Client: The target is the bacterial Rz1 lytic protein: MTVLPLMLLVLSLTGCGSTKTEYVSAPHVPIPASLTADCPIPDIPDKMTWGDIAEYNIELMSVIKACNLDKRAIREIEAERVK

The starting antibody Fv is: VH: EVQLVQSGAEVKKPGASVKVSCKASGYTFTSYWMYWVRQAPGQGLEWIGEILPYNGATNFNEKFKSRATLTVDTSTSTAYLELSSLRSEDTAVYYCARRLFPTYWGQGTLVTVSS VL: DIQMTQSPSSLSASVGDRVTITCKASQNINSRLAWFQQKPGKAPKGLIYSASSLQSGVPSRFSGSGSGTDFTLTISSLQPEDFATYYCQQKYSTPWTFGQGTKVEIK

Computed backbone of the complex, before any changes:
């Protein structure tokens, strides 16, 4: 029994046990903080005529539409994660 | 008090680009659409496009869409219009304006395109 | 694109006159119309929104009317500070187009 073959066998066994094959799922893409920010709201005047309310409502709908682009971007990120 | 303060007059050659700034103060910059309008000498008003500083969403007049870029820097409350491939027909005063009533306008920036 | 046509292109009037400017849209824009005043070397100033609603701080001698395709700006008694160019703008659909303007001059 030679010391060298036994030492090589022992080193092979320890090397095998100490190195794991990394089965890492694809790293998830972090959701950018800007996409999770609250939707902006234009300032609400202290007094509004009925005409002012109608104009504000249309503008608010436009801001909501733009904010929904961020919601879609989040959904697209999440869809990529589950593939 | 709402204020929109624009950068100074520019002289450019055909084929160059120009970048006009509009610094906003006195309101929540990210919550209001900012739009850009131009006026050639002795001519009427022409809408270029708009940006929501919150997330950079834009709408453009198709006439300008290929040459105009709208950006914002929310840290300085500043909106930018960049117009590329300038021609003599692009000589105009360029205005920024905040959309919601009352609409507030910048003082205008004269851009002159000449050989 | 929605075309906005103003009439007249220019007019001469005296202080105290009643002035009427019209604006015609190429399609129905409901009441989505604004009026602006512009003096030489100055940015436009809002007067009327939603066809007939007076902006805060605008004198009551200014009024707007109309809906659909035909709109009118009226100055009931012209003042010296009212000599300017007036524009309509539709806010119904992009691009937000303007009329060509109406210049109001001293007679």

Consultant: All structures and binding outcomes here are computed predictions, not measurements.

Client: Numbering each chain sequentially, does VH N55D give the target a stronger partner than the starting sequence?

Consultant: No, a far weaker one is predicted. VH Asn55, in CDR-H2, hydrogen-bonds to target Asp70 and the Ala66 backbone. The mutant has no reliable pose; plausibly, aspartate removes a hydrogen-bond donor and repels Asp70.

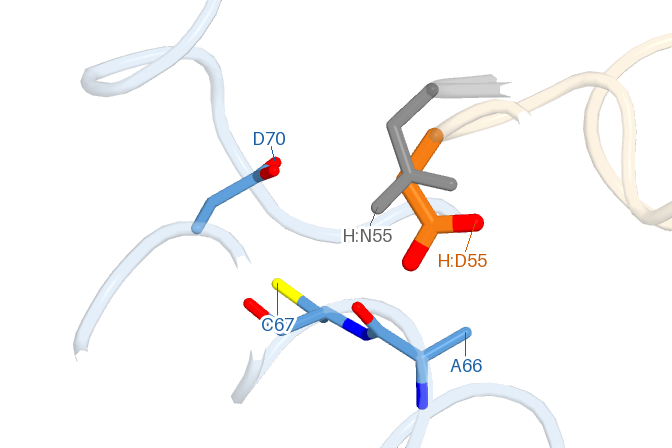
VH N55D overlaid on the parent pose near target Ala66 and Asp70, with the old side chain gray, the new orange and the target blue. Here and below, any dashes link polar atoms that lie close in one sampled model; a bond that most other predictions lack is treated as absent in the text.

Client: How does VL R32H change binding?

Consultant: It erodes predicted binding. VL Arg32, in CDR-L1, forms a salt bridge with target Glu55 and rests against Ile58. Shorter, mostly neutral histidine probably cannot replace that bridge, though its placement is uncertain.

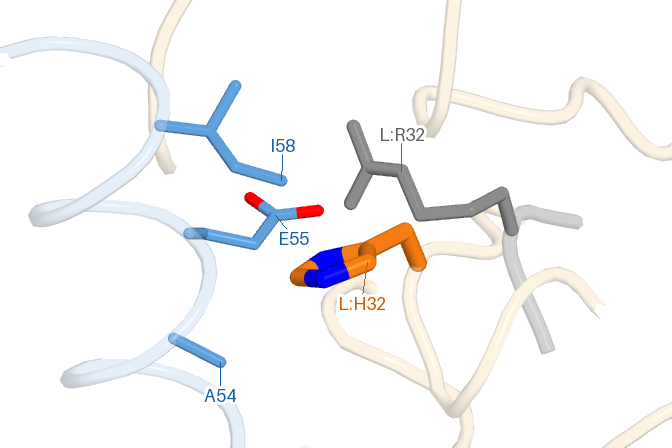
VL R32H beside target Glu55 and Ile58.

Client: Does VH S31I/VH Y54S/VL S50G outperform the parent sequence?

Consultant: No, it is predicted to underperform badly. VH Ser31 only grazes the target, but VH Tyr54 covers target Asp38 through Pro40 and Cys67, and VL Ser50 hydrogen-bonds to target Glu55. Shrinking those two could be costly, but there is no dependable pose and no edit is isolated.

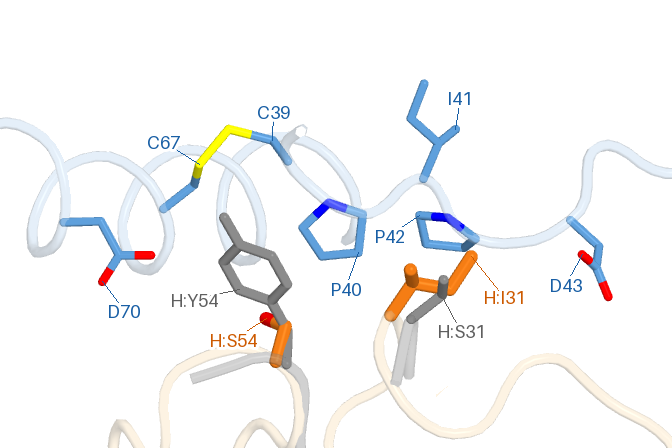
VH S31I/Y54S overlaid on the parent pose near target Cys39, Pro40 and Cys67.

Client: Should VH Y32H be avoided?

Consultant: No, it boosts predicted binding and enters the parent sequence. This CDR-H1 histidine keeps tyrosine's packing against target Pro42 and Asp43 and its hydrogen bond to the Asp43 backbone. The bond to that side chain disappears, and VH Leu100 leaves target Pro42, so the contacts don't explain the gain.

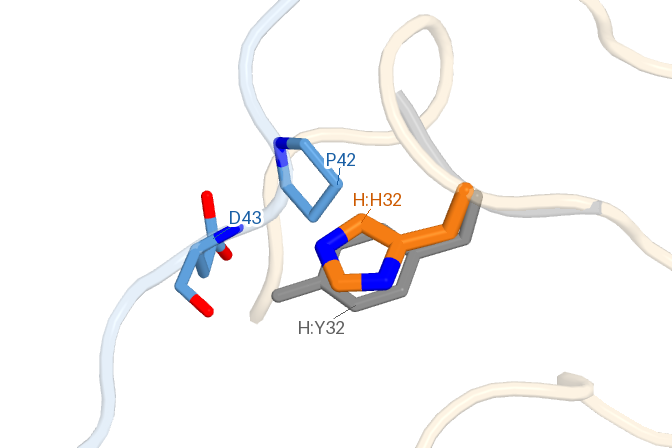
VH Y32H beside target Pro42 and Asp43.

Client: Would VH H32N/VH F101N/VL Y49L bind more weakly than the parent sequence, or more strongly?

Consultant: More strongly, by prediction, so all three edits carry forward. VH Asn32 hydrogen-bonds to both backbone and side chain of target Asp43. VH Asn101 gives up packing against target Asp52, Glu55 and Tyr56. In the framework, VL Leu49 lies against target Asp52 and Glu55 without tyrosine's hydrogen bonds, while VL Ser53 gains one to target Thr49. No single edit can take the credit.

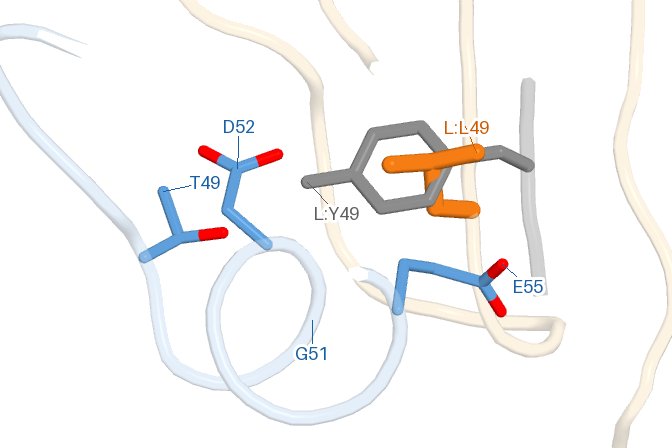
VL Y49L beside target Thr49, Asp52 and Glu55.

Client: Does VH Y54E give the target a stronger partner?

Consultant: No, a much weaker one is expected. VH Tyr54, in CDR-H2, combines broad ring packing with hydrogen bonds to target Asp70 and the Ala37 backbone. No convincing pose emerges for glutamate, which probably sacrifices that packing and brings negative charge near target Asp38 and Asp70.

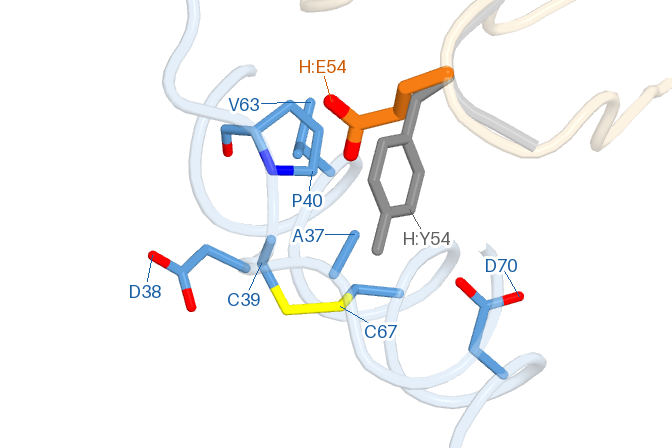
VH Y54E overlaid on the parent pose near target Asp38, Pro40 and Asp70.

Client: What does VH Y27N/N32Q/N55M do to binding?

Consultant: It sharply erodes predicted binding, leaving no trustworthy pose. VH Tyr27 only brushes target Asp43, but the longer VH Gln32 may misalign the bonds there. VH Met55 also lacks the amide suited to target Ala66 and Asp70. Any of the three could contribute.

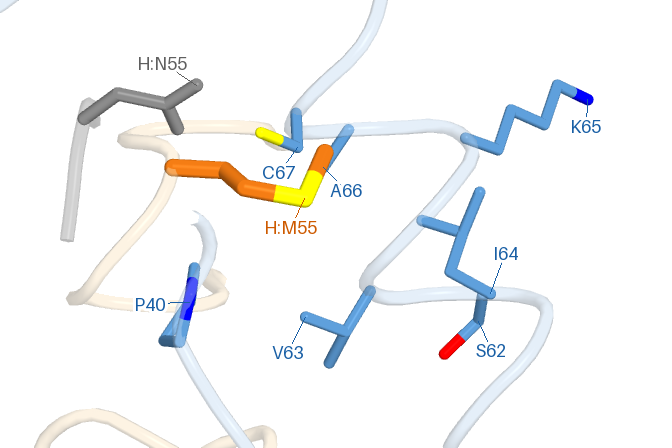
VH N55M overlaid on the parent pose near target Ala66 and Cys67.

Client: Does the VH N101F mutant outperform the parent sequence?

Consultant: Yes, it is predicted to, and it becomes the parent sequence. Where asparagine hardly reaches the target, the restored CDR-H3 phenylalanine nestles against target Pro45, Met48, Asp52, Glu55 and Tyr56, likely burying nonpolar surface. The earlier triple mutant therefore seems to gain despite losing this ring.

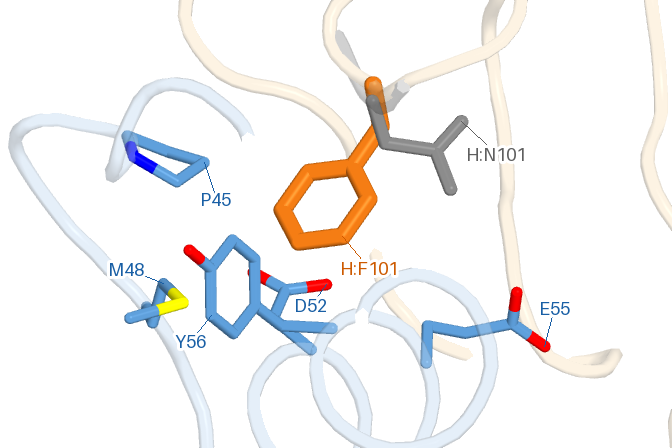
VH N101F beside target Pro45, Met48 and Tyr56.

Client: Should VL K91Y be avoided?

Consultant: Yes, computed binding drops steeply. VL Lys91, in CDR-L3, forms a salt bridge with target Glu55. Tyrosine still touches and hydrogen-bonds to that glutamate, but carries no charge, and VL Arg32 loses its bridge too. This acidic site apparently prefers positive partners.

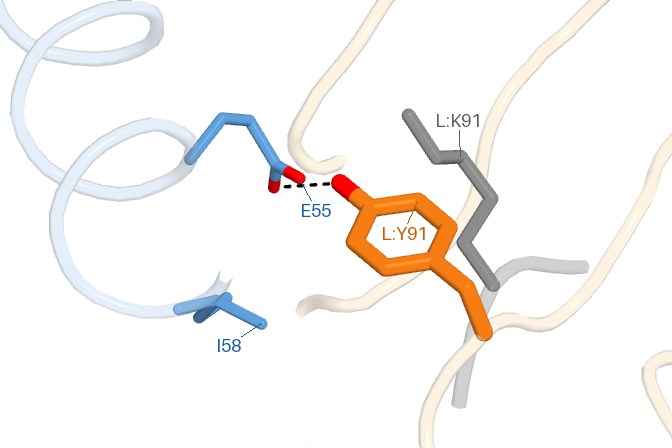
VL K91Y beside target Glu55 and Ile58.

Client: Would VH R99K weaken binding or strengthen it?

Consultant: Probably neither; predictions are roughly equal, and the parent sequence stays. Lysine at this CDR-H3 position still lies against target Glu59 but loses arginine's salt bridge to it and hydrogen bond to target Ser62. Those bonds appear dispensable.

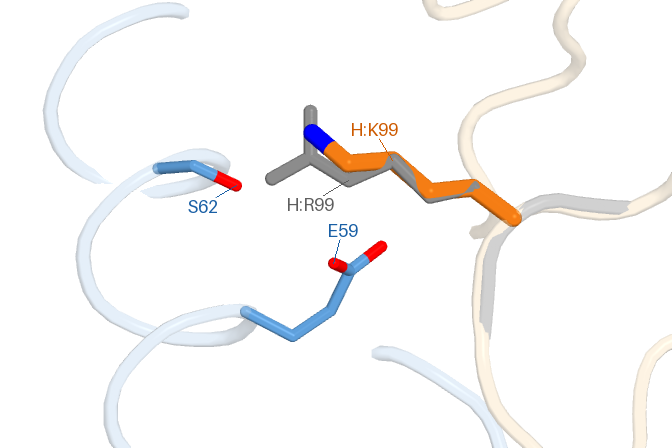
VH R99K beside target Glu59 and Ser62.

Client: Does VH Y27I/S31G/P102F outperform the parent sequence?

Consultant: No, it is expected to underperform. VH positions 27 and 31 remain marginal contacts, and VH Phe102 loses proline's light touch on target Pro45. The harm may be indirect: VH Asn32 and VH Tyr54 lose hydrogen bonds to the target backbone at Asp43 and Asp38, respectively.

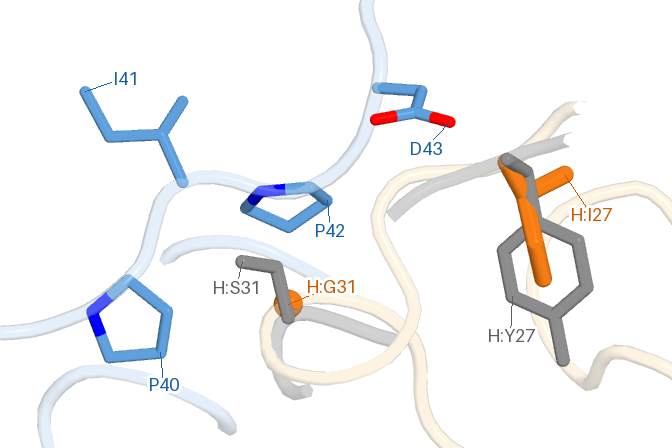
VH Y27I/S31G beside target Pro40 through Asp43.

Client: Is VH Y27L an edit to avoid?

Consultant: Yes, predicted binding falls heavily. Either residue merely skims target Asp43, so direct contacts don't explain it. Elsewhere, VH Arg99 gains a bridge to target Glu55 but loses packing against Glu59, and VH Leu100 leaves target Tyr56. The tyrosine may support the surrounding loops.

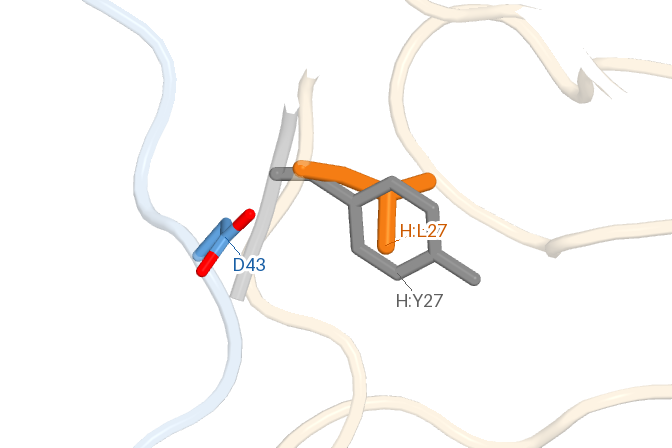
VH Y27L beside target Asp43.

Client: Would VH S31I/VH N55H/VL S50K be a weaker binder or a stronger one?

Consultant: Far weaker, the predictions suggest, with no settled pose. The edits put at risk the hydrogen bonds from VH Asn55 to target Ala66 and Asp70, and from VL Ser50 to target Glu55, while adding bulk at VH position 31. Their effects can't be separated.

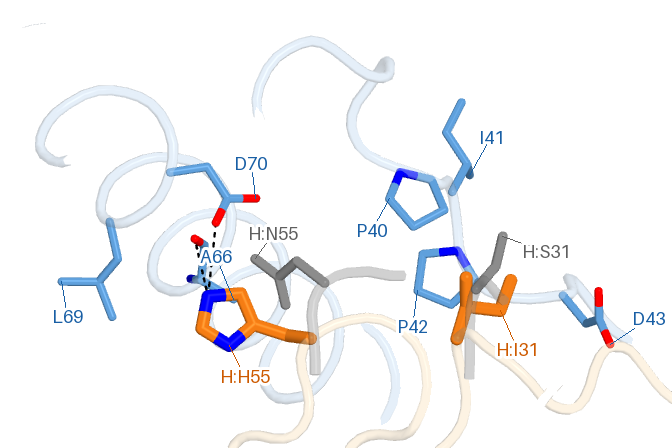
VH S31I/N55H overlaid on the parent pose near target Pro42, Ala66 and Asp70.

Client: Does VH N32S/VL L49Y/VL Q55Y make a stronger partner?

Consultant: No, a far weaker one as modelled. VL Tyr49 regains hydrogen bonds to target Thr49 and Asp52, but VL Ser53 loses its bonds to both. VH Ser32, perhaps too short, releases target Asp43, and VL Tyr55 finds no lasting contact. The blame may be shared.

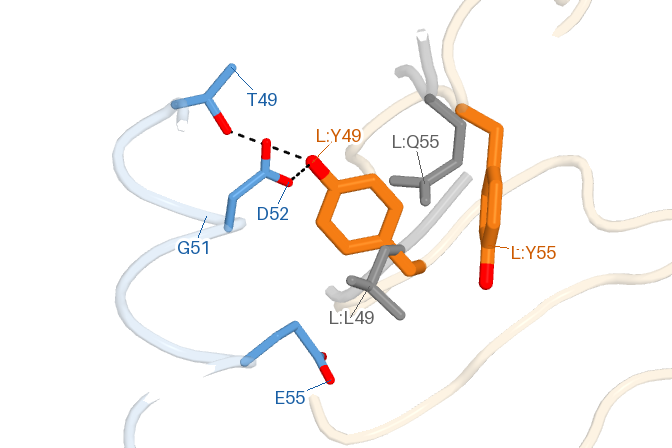
VL L49Y/Q55Y beside target Thr49, Asp52 and Glu55.

Client: Briefly, how does VH Y54M/VH A57F/VL S50N change binding?

Consultant: It greatly erodes predicted binding. VH Met54 touches target Ala37 and Pro40 but makes none of tyrosine's hydrogen bonds, and VL Asn50 loses serine's bond to target Glu55. New packing from VH Phe57 against target Ala66 and Leu69 apparently cannot compensate.

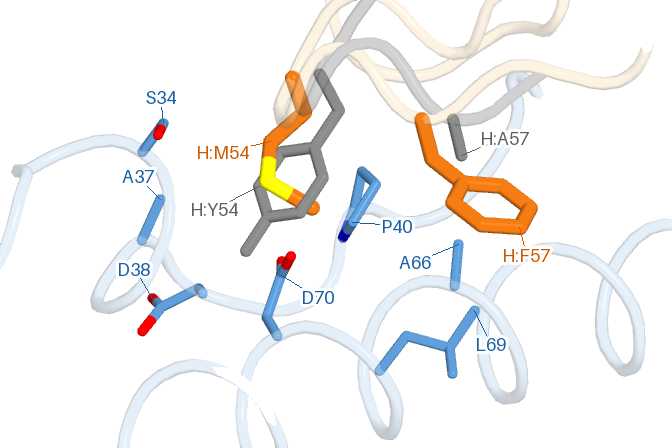
VH Y54M/A57F beside target Ala37, Pro40, Ala66 and Leu69.

Client: Does the VH N55R mutant outperform the parent sequence?

Consultant: No, it is predicted to fall far short. Arginine gains a salt bridge with target Asp70 and a hydrogen bond to Ser34, but loses the Ala66 backbone bond. Neighboring VH Tyr54 also loses its bonds to the target backbone. As aspartate fares badly too, asparagine's compact, neutral amide seems the better fit.

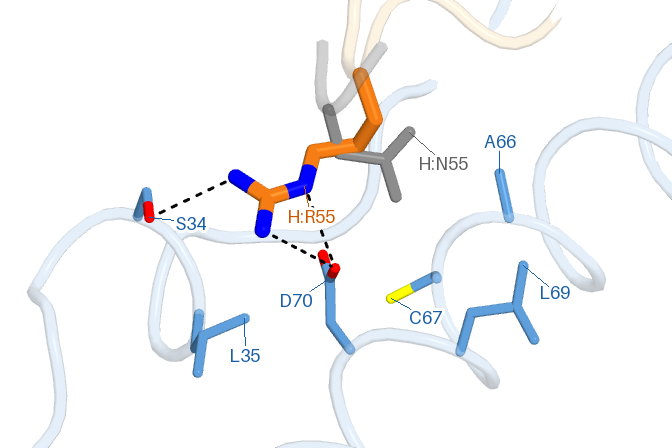
VH N55R beside target Ser34, Ala66 and Asp70.

Client: Which design is best overall?

Consultant: The one with the net edits VH Y32N/VL Y49L. It is predicted to bind far better than the start, with moderate confidence in its interface: VH: EVQLVQSGAEVKKPGASVKVSCKASGYTFTSNWMYWVRQAPGQGLEWIGEILPYNGATNFNEKFKSRATLTVDTSTSTAYLELSSLRSEDTAVYYCARRLFPTYWGQGTLVTVSS VL: DIQMTQSPSSLSASVGDRVTITCKASQNINSRLAWFQQKPGKAPKGLILSASSLQSGVPSRFSGSGSGTDFTLTISSLQPEDFATYYCQQKYSTPWTFGQGTKVEIK

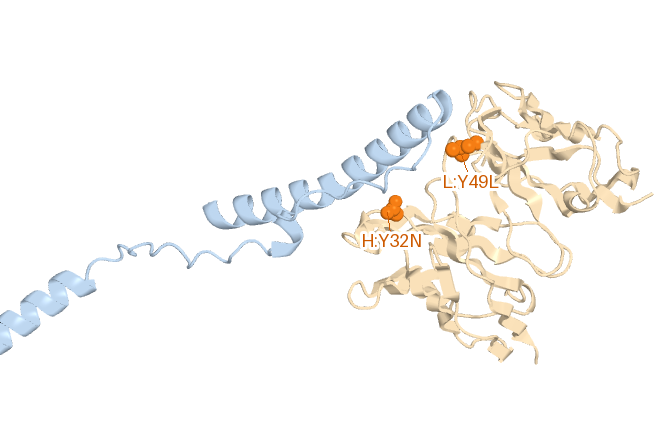
The final complex, with the target pale blue, the binder pale orange, and VH Asn32 and VL Leu49 as orange spheres.

Client: What does this target want from a binder?

Consultant: The predictions favor aromatic rings at VH Tyr54, against target Asp38 through Pro40, and VH Phe101, against target Pro45, Met48 and Tyr56. They favor short amides at VH Asn32 for target Asp43 and VH Asn55 for target Ala66 and Asp70. Around target Glu55, they prefer positive VL Arg32 and VL Lys91, alongside VL Ser50 and VL Leu49, though the evidence for these last two and VH Asn32 comes from combined edits. VH position 99 accepts arginine or lysine.

They disfavor acids at VH positions 54 and 55, replacing VH Tyr27 despite its slight contact, and gaining new contacts at the expense of hydrogen bonds to the target backbone.